# Single substitutions in a minibinder against a *Kutzneria* antibiotic biosynthesis monooxygenase

The target, antibiotic biosynthesis monooxygenase from *Kutzneria* sp. CA-103260, had the sequence: MSNGAVIIISVTTTLADRSDRDRLAELLTASRVETLKEPGVVEYKITADFRDPRVLHSLEIYRDEAGLRAHAEAPHLRAVLAATSTMDIKMDATAWTGDTEPFDLSSFLV

The starting design, a 78-residue minibinder, had the sequence: MKKVKKLLEKHFPYLVENPNYRLEIRKISDKVYLVDVIDIENPDDIEVSIFILIQFIGPNIAFVTKYGDGVYSEIYTV

Modelled complex:
Amino acid sequence: MSNGAVIIISVTTTLADRSDRDRLAELLTASRVETLKEPGVVEYKITADFRDPRVLHSLEIYRDEAGLRAHAEAPHLRAVLAATSTMDIKMDATAWTGDTEPFDLSSFLV
Amino acid sequence: MKKVKKLLEKHFPYLVENPNYRLEIRKISDKVYLVDVIDIENPDDIEVSIFILIQFIGPNIAFVTKYGDGVYSEIYTV
């Protein structure tokens, strides 16, 4: 049975420098242990950008909107936000759904 | 799973053919797959971590996002 549309969030996070980037990565990696226990979380992955030492990339996959909302309220996420509250953090996020209906091009072809 | 392997062989041969990498394919949902590109010598190092998200948007067409050297998305045919 289809899971319906998982919610996919791609985040690029830029810190002020390598040191802040490494600290956030450490905090997120530790928090990830708890994040993966959440029933609404399908995956949570982090990579350091190969070229810019200030940059992290994240891929987050949630089972549905309720799973995303539960993660947004999670104490382990709040702890990361508190621990990084004085950092200069720029986040660029894009969200989409993973199992949308296919677009059917045949209606445009005669 | 066969279509994912064909897609990887066609569009990411440099990862598939590299003996320093192990590719692990996981089905995430009906049309979504995640490929972990694991550096055999450094399997837990985020500095060398590559992963590829593959979302089929048609029988032989996928929206593919690669993470590691930036984040890049492209539409690929199988």

The site lay mainly on the target's β-strands, where hydrophobic Ile8, Val42, Leu59, Ile61 and Trp96 sat among polar Ser10, Glu43, Lys45, Thr47 and His57. It was bordered by helical Arg18, Arg21 and Asp22, by a loop bearing Phe50 and Arg51, and by another running from Gly98 to Thr100.

All structures and binding changes were computed, not measured in the laboratory. Each variant introduced one substitution into the template, meaning the best design up to that point, and was compared with it.

## 1. Val71Arg

Val71, on the binder's fifth strand, packed against target His57. The Val71Arg variant was predicted to bind more weakly than the template. The arginine still met His57, hydrogen-bonded to target Ser10 and Thr12, and formed a salt bridge with Asp92. These gains did not explain the result, although confining a long, charged side chain may have cost more than they returned.

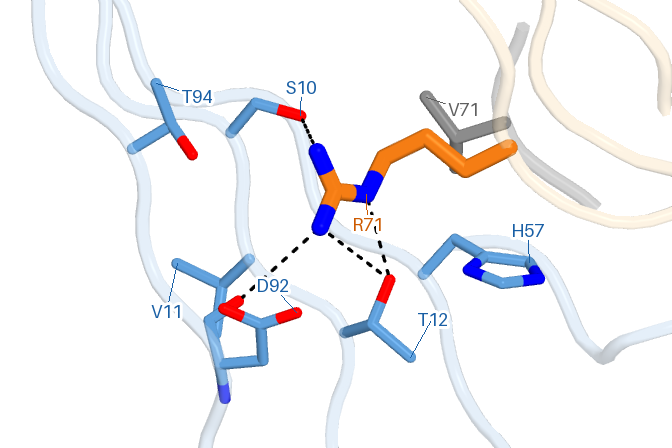
Val71Arg beside target Ser10, Thr12, His57 and Asp92, with the old side chain gray, the new one orange and target residues blue. The close-ups each come from a single predicted structure, whose polar contacts are dashed; the discussion ignores those that don't recur across predictions.

## 2. Phe51Tyr

Phe51, on the binder's third strand, rested on target Lys45, Ile46, Thr47 and Leu59. Placed in the template, Phe51Tyr appeared unfavorable to predicted binding. The tyrosine lost Ile46, while binder Gly68 and Asp69 loosened their contacts with target Phe50 and Arg51. The added hydroxyl found no hydrogen-bond partner on the target and probably displaced the ring.

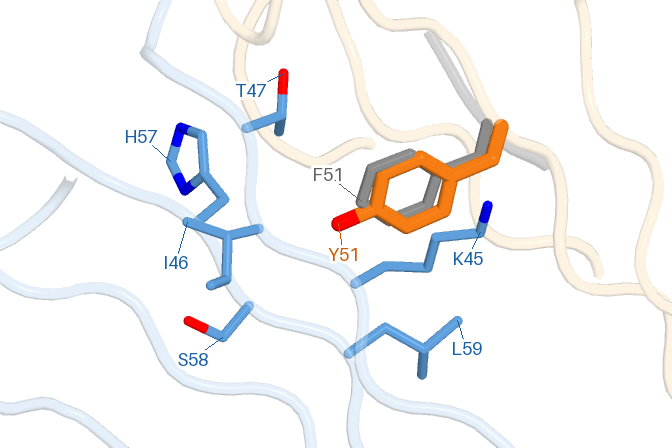
Phe51Tyr with target Lys45, Ile46, Thr47 and Leu59.

## 3. Gly68Ala

Gly68, in the loop between the binder's fourth and fifth strands, made a backbone-to-backbone hydrogen bond with target Phe50. Gly68Ala shifted computed binding unfavorably. Alanine packed against Phe50, but the hydrogen bond was gone, suggesting that it relied on a loop conformation more accessible to glycine.

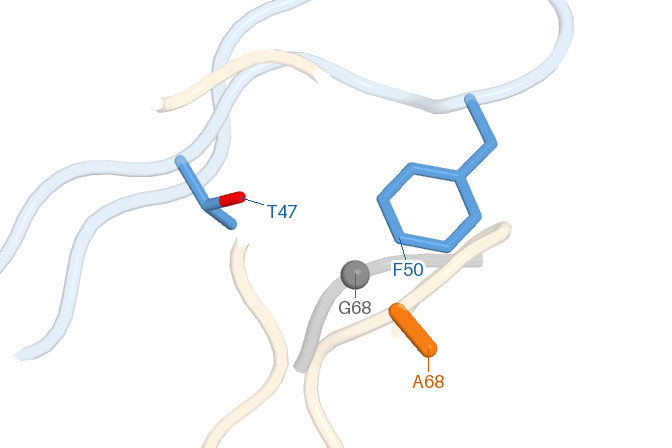
Gly68Ala near target Thr47 and Phe50.

## 4. Gln55Asp

Gln55, on the binder's third strand, hydrogen-bonded to target Trp96 and to the backbone of Thr97 and Gly98, also packing on Gly98. The Gln55Asp variant performed better than the template in the prediction and became the new template. Aspartate exchanged those contacts for packing against target Thr100, which binder Ile57 now reached too. The shorter side chain may have let this target loop settle closer, though the contacts alone left the gain unclear.

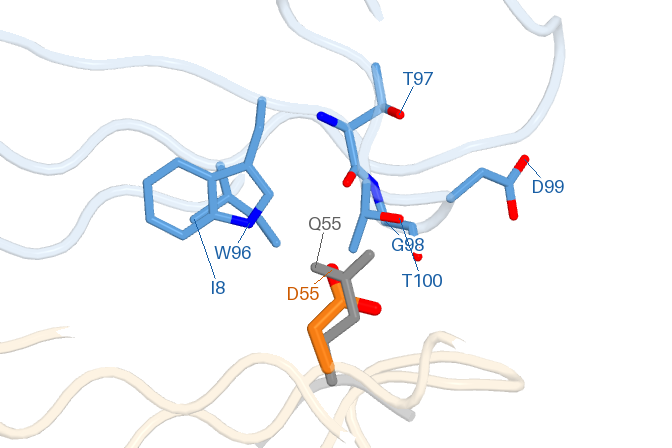
Gln55Asp alongside the target segment from Trp96 to Thr100.

## 5. Arg26Gln

Arg26, on the binder's first strand, formed a salt bridge with target Glu43, close to the like-charged Lys45. With Arg26Gln in the sequence, expected affinity was much lower. Glutamine kept no stable contact with the target, the binder shifted position, and its Ile57 left Thr100. The salt bridge seemingly helped to orient the binder, outweighing any repulsion from Lys45.

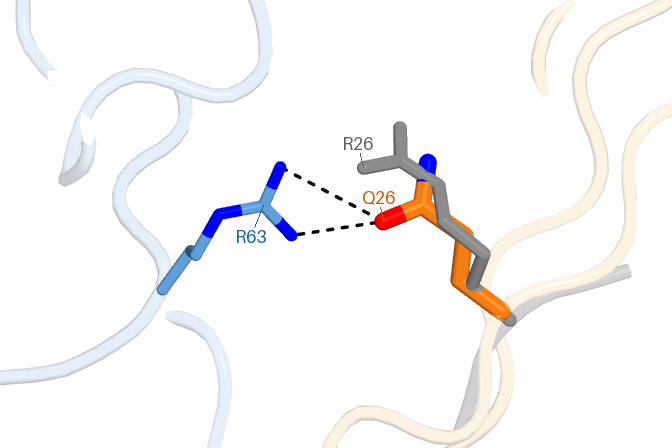
Arg26Gln near target Arg63, with the old binder superposed on the new pose.

## 6. Asp69Gly

Binder loop residue Asp69 packed against target Phe50 and Arg51 and formed a salt bridge with the latter. The Asp69Gly variant was modelled as a weaker binder than the template. Glycine only grazed Phe50. Binder Ser29 gained contact with target Val6, but binder Ile50 and Tyr67 lost their packing on Phe50 and Ser10, respectively. Removing the carboxylate probably left this edge of the interface less firmly held.

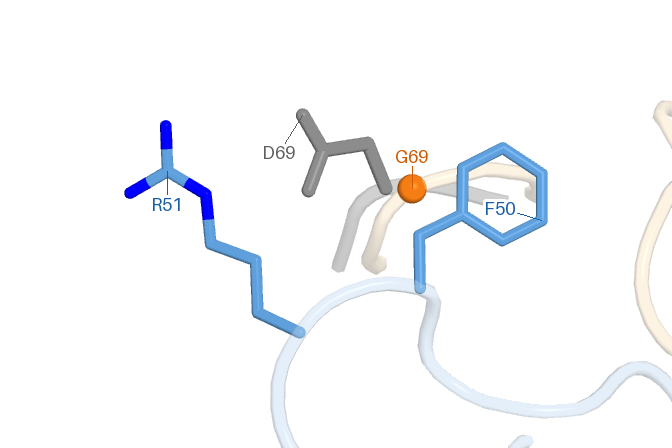
Asp69Gly facing target Phe50 and Arg51.

## 7. Thr65Ile

Thr65, on the binder's fourth strand, made only marginal contact with target Trp96. Thr65Ile appeared highly unfavorable to predicted binding, and the variant could not be placed reliably on the target. So slight an original contact did not account for this, although the larger isoleucine may have crowded its neighbors.

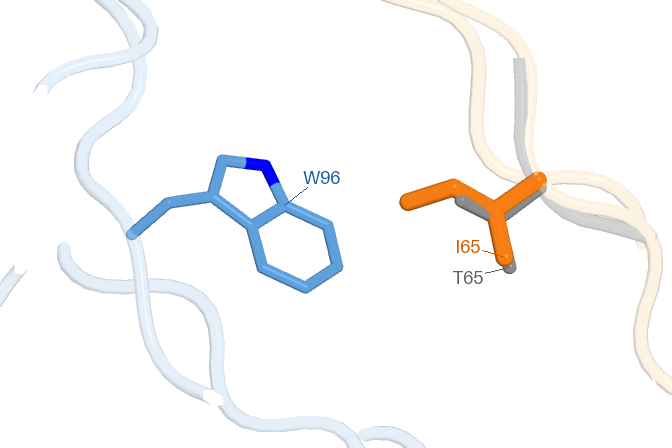
Thr65Ile near target Trp96, with the variant superposed on the template's pose.

## 8. Ile28Ala

Ile28, on the binder's first strand, lay against target Val42 and Ile61. Ile28Ala shifted computed binding sharply for the worse, leaving no dependable model of the complex. A methyl group was presumably too small to cover these two hydrophobic side chains.

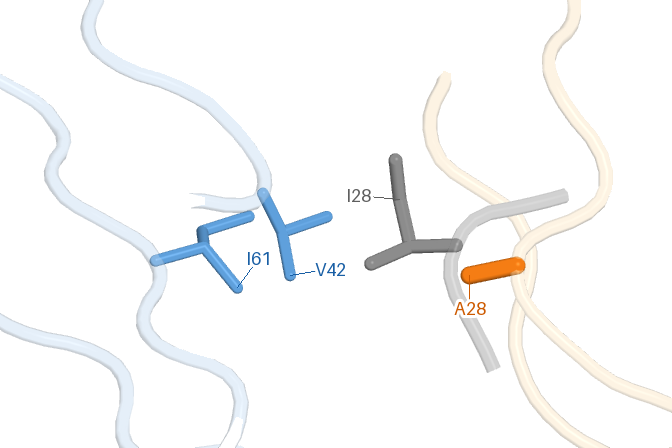
Ile28Ala with target Val42 and Ile61, the variant overlaid on the template's pose.

## 9. Phe51Tyr with Asp55 present

Phe51Tyr was tested again in the template containing Asp55, where the binder's phenylalanine still touched target Lys45, Ile46, Thr47 and Leu59. The variant was predicted to perform far worse than the template. Tyrosine retained only Lys45 and Thr47, and binder Ile57 lost target Thr100. Both backgrounds thus suggested that this pocket accommodated a hydroxyl poorly.

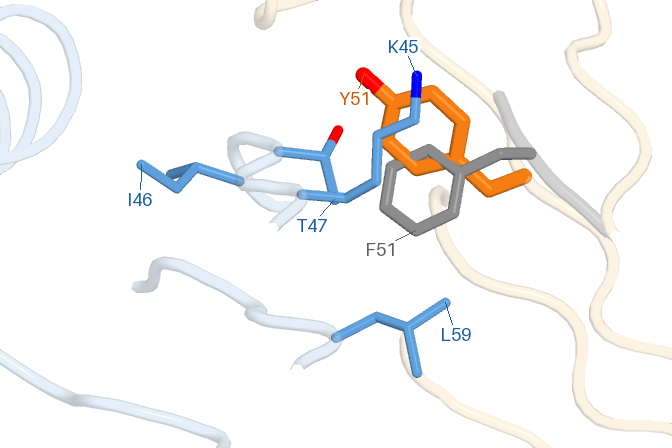
Phe51Tyr in the Asp55 background, with target Lys45, Ile46, Thr47 and Leu59.

## 10. Asp69Ser

Asp69Ser placed a small polar residue where the binder's aspartate had met target Phe50 and paired with Arg51. Expected affinity fell steeply. Serine still packed on Phe50 and hydrogen-bonded to Arg51, but a neutral hydroxyl was apparently a poor replacement for the negative charge.

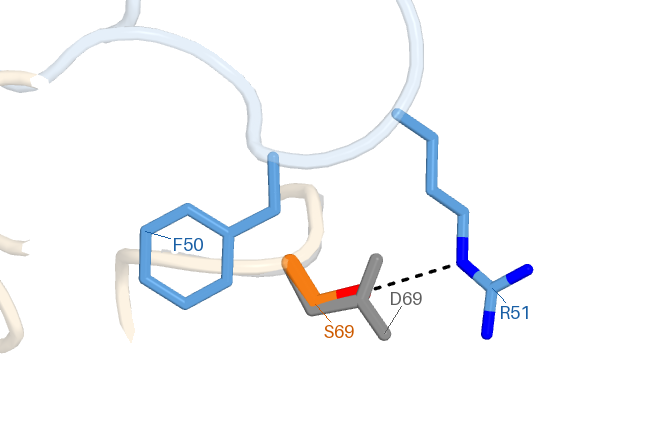
Asp69Ser beside target Phe50 and Arg51.

## 11. Tyr67Asn

Tyr67, on the binder's fourth strand, hydrogen-bonded to target Ser10 and packed against Ser10 and Leu59. The Tyr67Asn variant was predicted to bind much more weakly than the template, and its position on the target was uncertain. Asparagine can form hydrogen bonds, but it probably lacked both the reach to meet Ser10 and the nonpolar surface to cover Leu59.

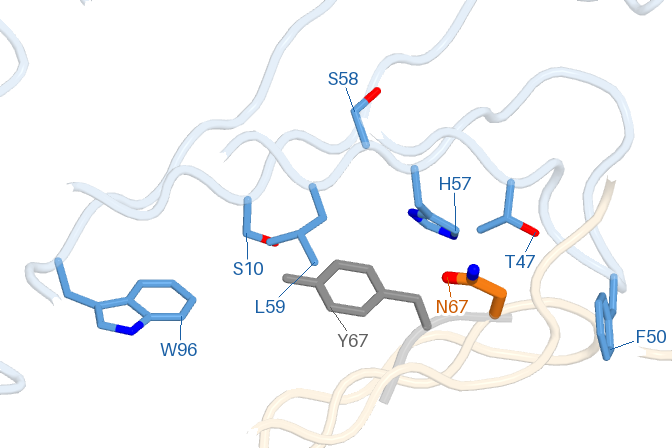
Tyr67Asn near target Ser10, His57 and Leu59, with the variant superposed on the template's pose.

## 12. Ile46Pro

Binder loop residue Ile46 hydrogen-bonded through its backbone to target Thr47 and to the backbone of Ala48, and also packed on Ala48. In the computation, Ile46Pro appeared strongly detrimental to binding, and no reliable pose emerged. Proline lacks an amide hydrogen and restricts the backbone, either of which could have disrupted this pairing.

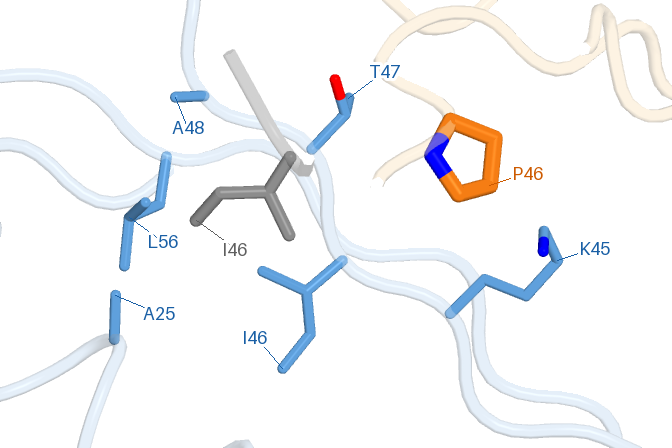
Ile46Pro near target Thr47 and Ala48, with the variant overlaid on the template's pose.

## 13. Glu47Asp

Glu47, in the same binder loop, formed salt bridges with target Arg18 and Arg21, near the like-charged Asp22. Glu47Asp moved predicted binding in an unfavorable direction. Aspartate lost both bridges and merely brushed target Ala48. Being one methylene shorter, it probably could not carry its charge as far as the arginines.

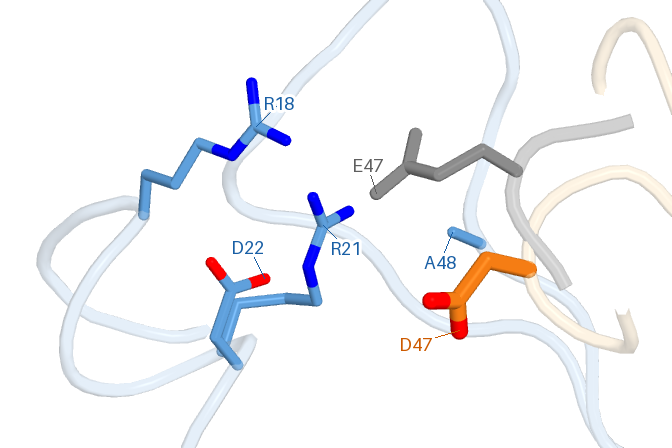
Glu47Asp with target Arg18, Arg21, Asp22 and Ala48.

## 14. Leu53Arg

Leu53, on the binder's third strand, sat against target Ile8, Leu59 and Trp96. The Leu53Arg variant fared far worse than the template in the prediction. Arginine touched the same three residues, but binder Phe63 lost its contact with Trp96. The likely cost was a charge buried in a hydrophobic patch without a counter-charge.

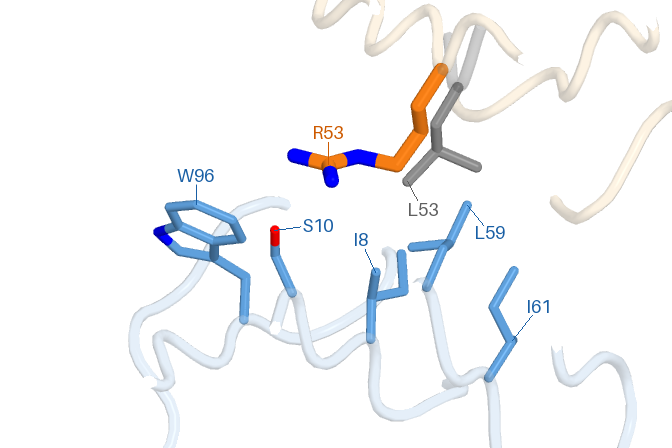
Leu53Arg among target Ile8, Leu59 and Trp96.

## 15. Asp69Thr

Asp69Thr introduced a β-branched residue at the binder's contact with target Phe50 and Arg51. Computed affinity was much lower, and threonine retained only the packing on Phe50. All three replacements of Asp69 had removed the salt bridge, making it the likely common cause. The contacts did not explain why glycine had cost less.

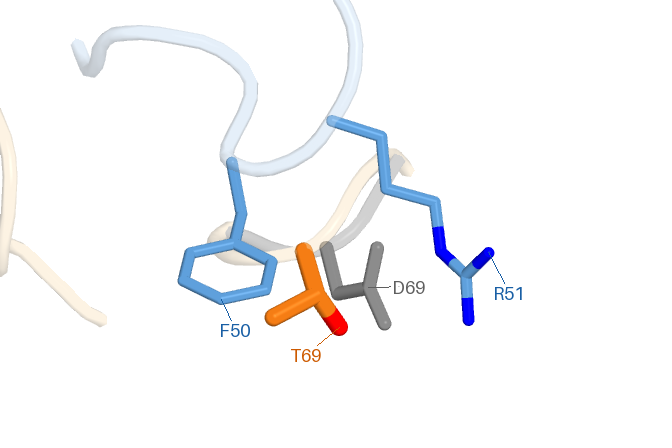
Asp69Thr next to target Phe50 and Arg51.

## 16. Ile46Leu

Ile46Leu exchanged one isomer for another at the binder position that hydrogen-bonded to target Thr47 and Ala48 and packed on Ala48. This variant was expected to bind more weakly than the template. Leucine preserved both backbone hydrogen bonds but lost the packing, which implied that side-chain shape mattered here alongside the backbone.

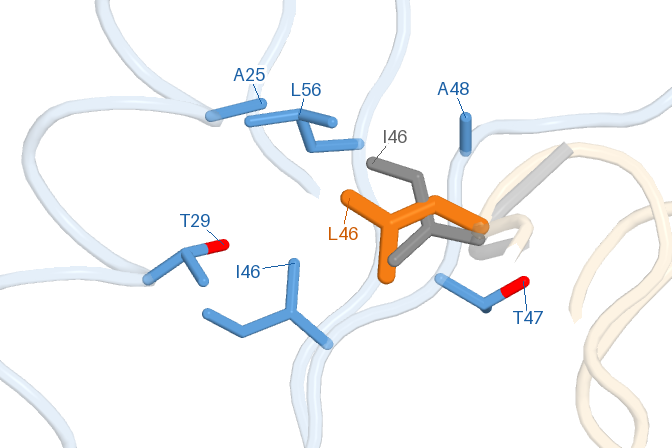
Ile46Leu near target Ala25, Thr47, Ala48 and Leu56.

## 17. Glu47Gln

Glu47Gln kept the length but removed the charge of the binder residue that bridged target Arg18 and Arg21. It appeared very unfavorable to predicted binding, and the complex could not be modelled with confidence. Together with Glu47Asp, this suggested that the arginine pair called for both charge and reach, with charge the more important.

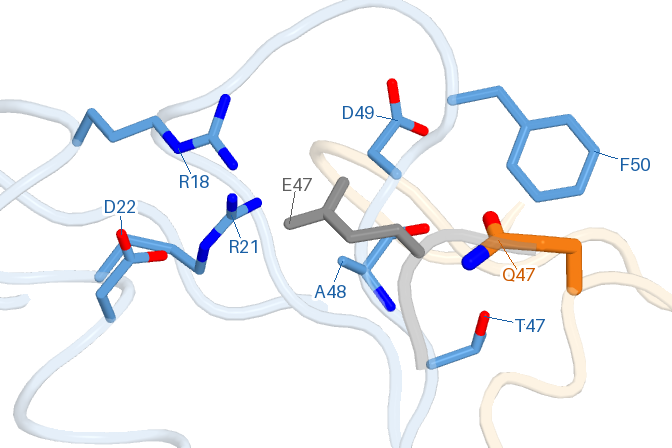
Glu47Gln near target Arg18, Arg21 and Asp22, with the variant superposed on the template's pose.

## 18. Val71Ala

Val71Ala shortened the binder side chain resting on target His57. It shifted modelled binding markedly downward and left the binder without a well-defined placement. Since arginine had also been unfavorable, valine probably offered a suitable size for covering His57, and its β-branching may have supported the binder's strand.

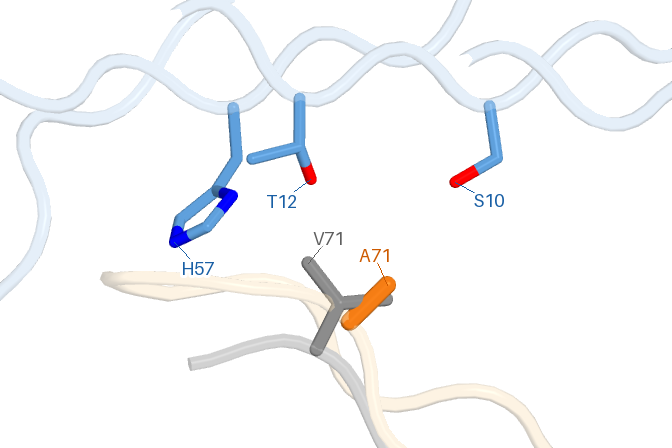
Val71Ala near target Ser10, Thr12 and His57, with the variant overlaid on the template's pose.

## 19. Ser49Ala

Binder loop residue Ser49 contacted target Thr47 through a backbone hydrogen bond. The Ser49Ala variant was predicted to perform better than the template and replaced it. Alanine kept the hydrogen bond and added packing against Thr47. The serine hydroxyl had had no partner on the target, so a nonpolar methyl group was probably easier to bury.

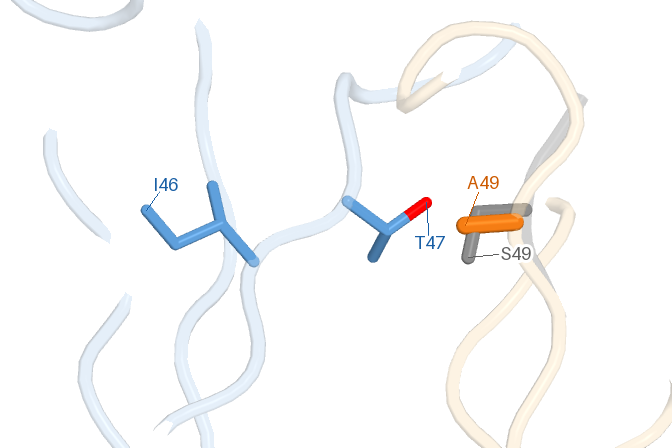
Ser49Ala with target Ile46 and Thr47.

## The resulting design and the preferences of the site

The best design overall carried Gln55Asp/Ser49Ala and had the sequence: MKKVKKLLEKHFPYLVENPNYRLEIRKISDKVYLVDVIDIENPDDIEVAIFILIDFIGPNIAFVTKYGDGVYSEIYTV

It was predicted to bind far better than the starting design, with a confidently modelled interface. In this complex, binder Asp55 hydrogen-bonded to target Trp96, while binder Ile57 packed on Thr100.

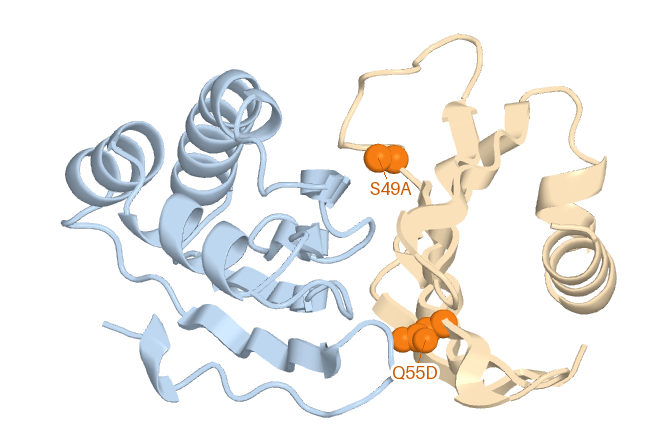
The final complex, with the target pale blue, the binder pale orange and the side chains that differ from the start shown as orange spheres.

The predictions favored a well-fitted hydrophobic center: binder Ile28 on target Val42 and Ile61, Leu53 on Ile8, Leu59 and Trp96, and Phe51 against Lys45, Ile46, Thr47 and Leu59. Beside these, binder Tyr67 supplied a ring for target Leu59 and a hydroxyl for Ser10, and Val71 covered His57. Around the rim, they favored complementary charges of sufficient reach, pairing binder Arg26 with target Glu43, Glu47 with Arg18 and Arg21, and Asp69 with Arg51. In the binder's loops, they preferred isoleucine at 46 for backbone pairing and packing on target Ala48, alanine at 49 against Thr47, and glycine at 68. Short side chains were preferred near target Trp96, with aspartate at binder position 55 and threonine at 65.

The changes that the predictions disfavored were truncating the packing residues, neutralizing or shortening the salt-bridging ones, introducing a charge or hydroxyl into the hydrophobic center, and placing proline where the binder's backbone paired with the target.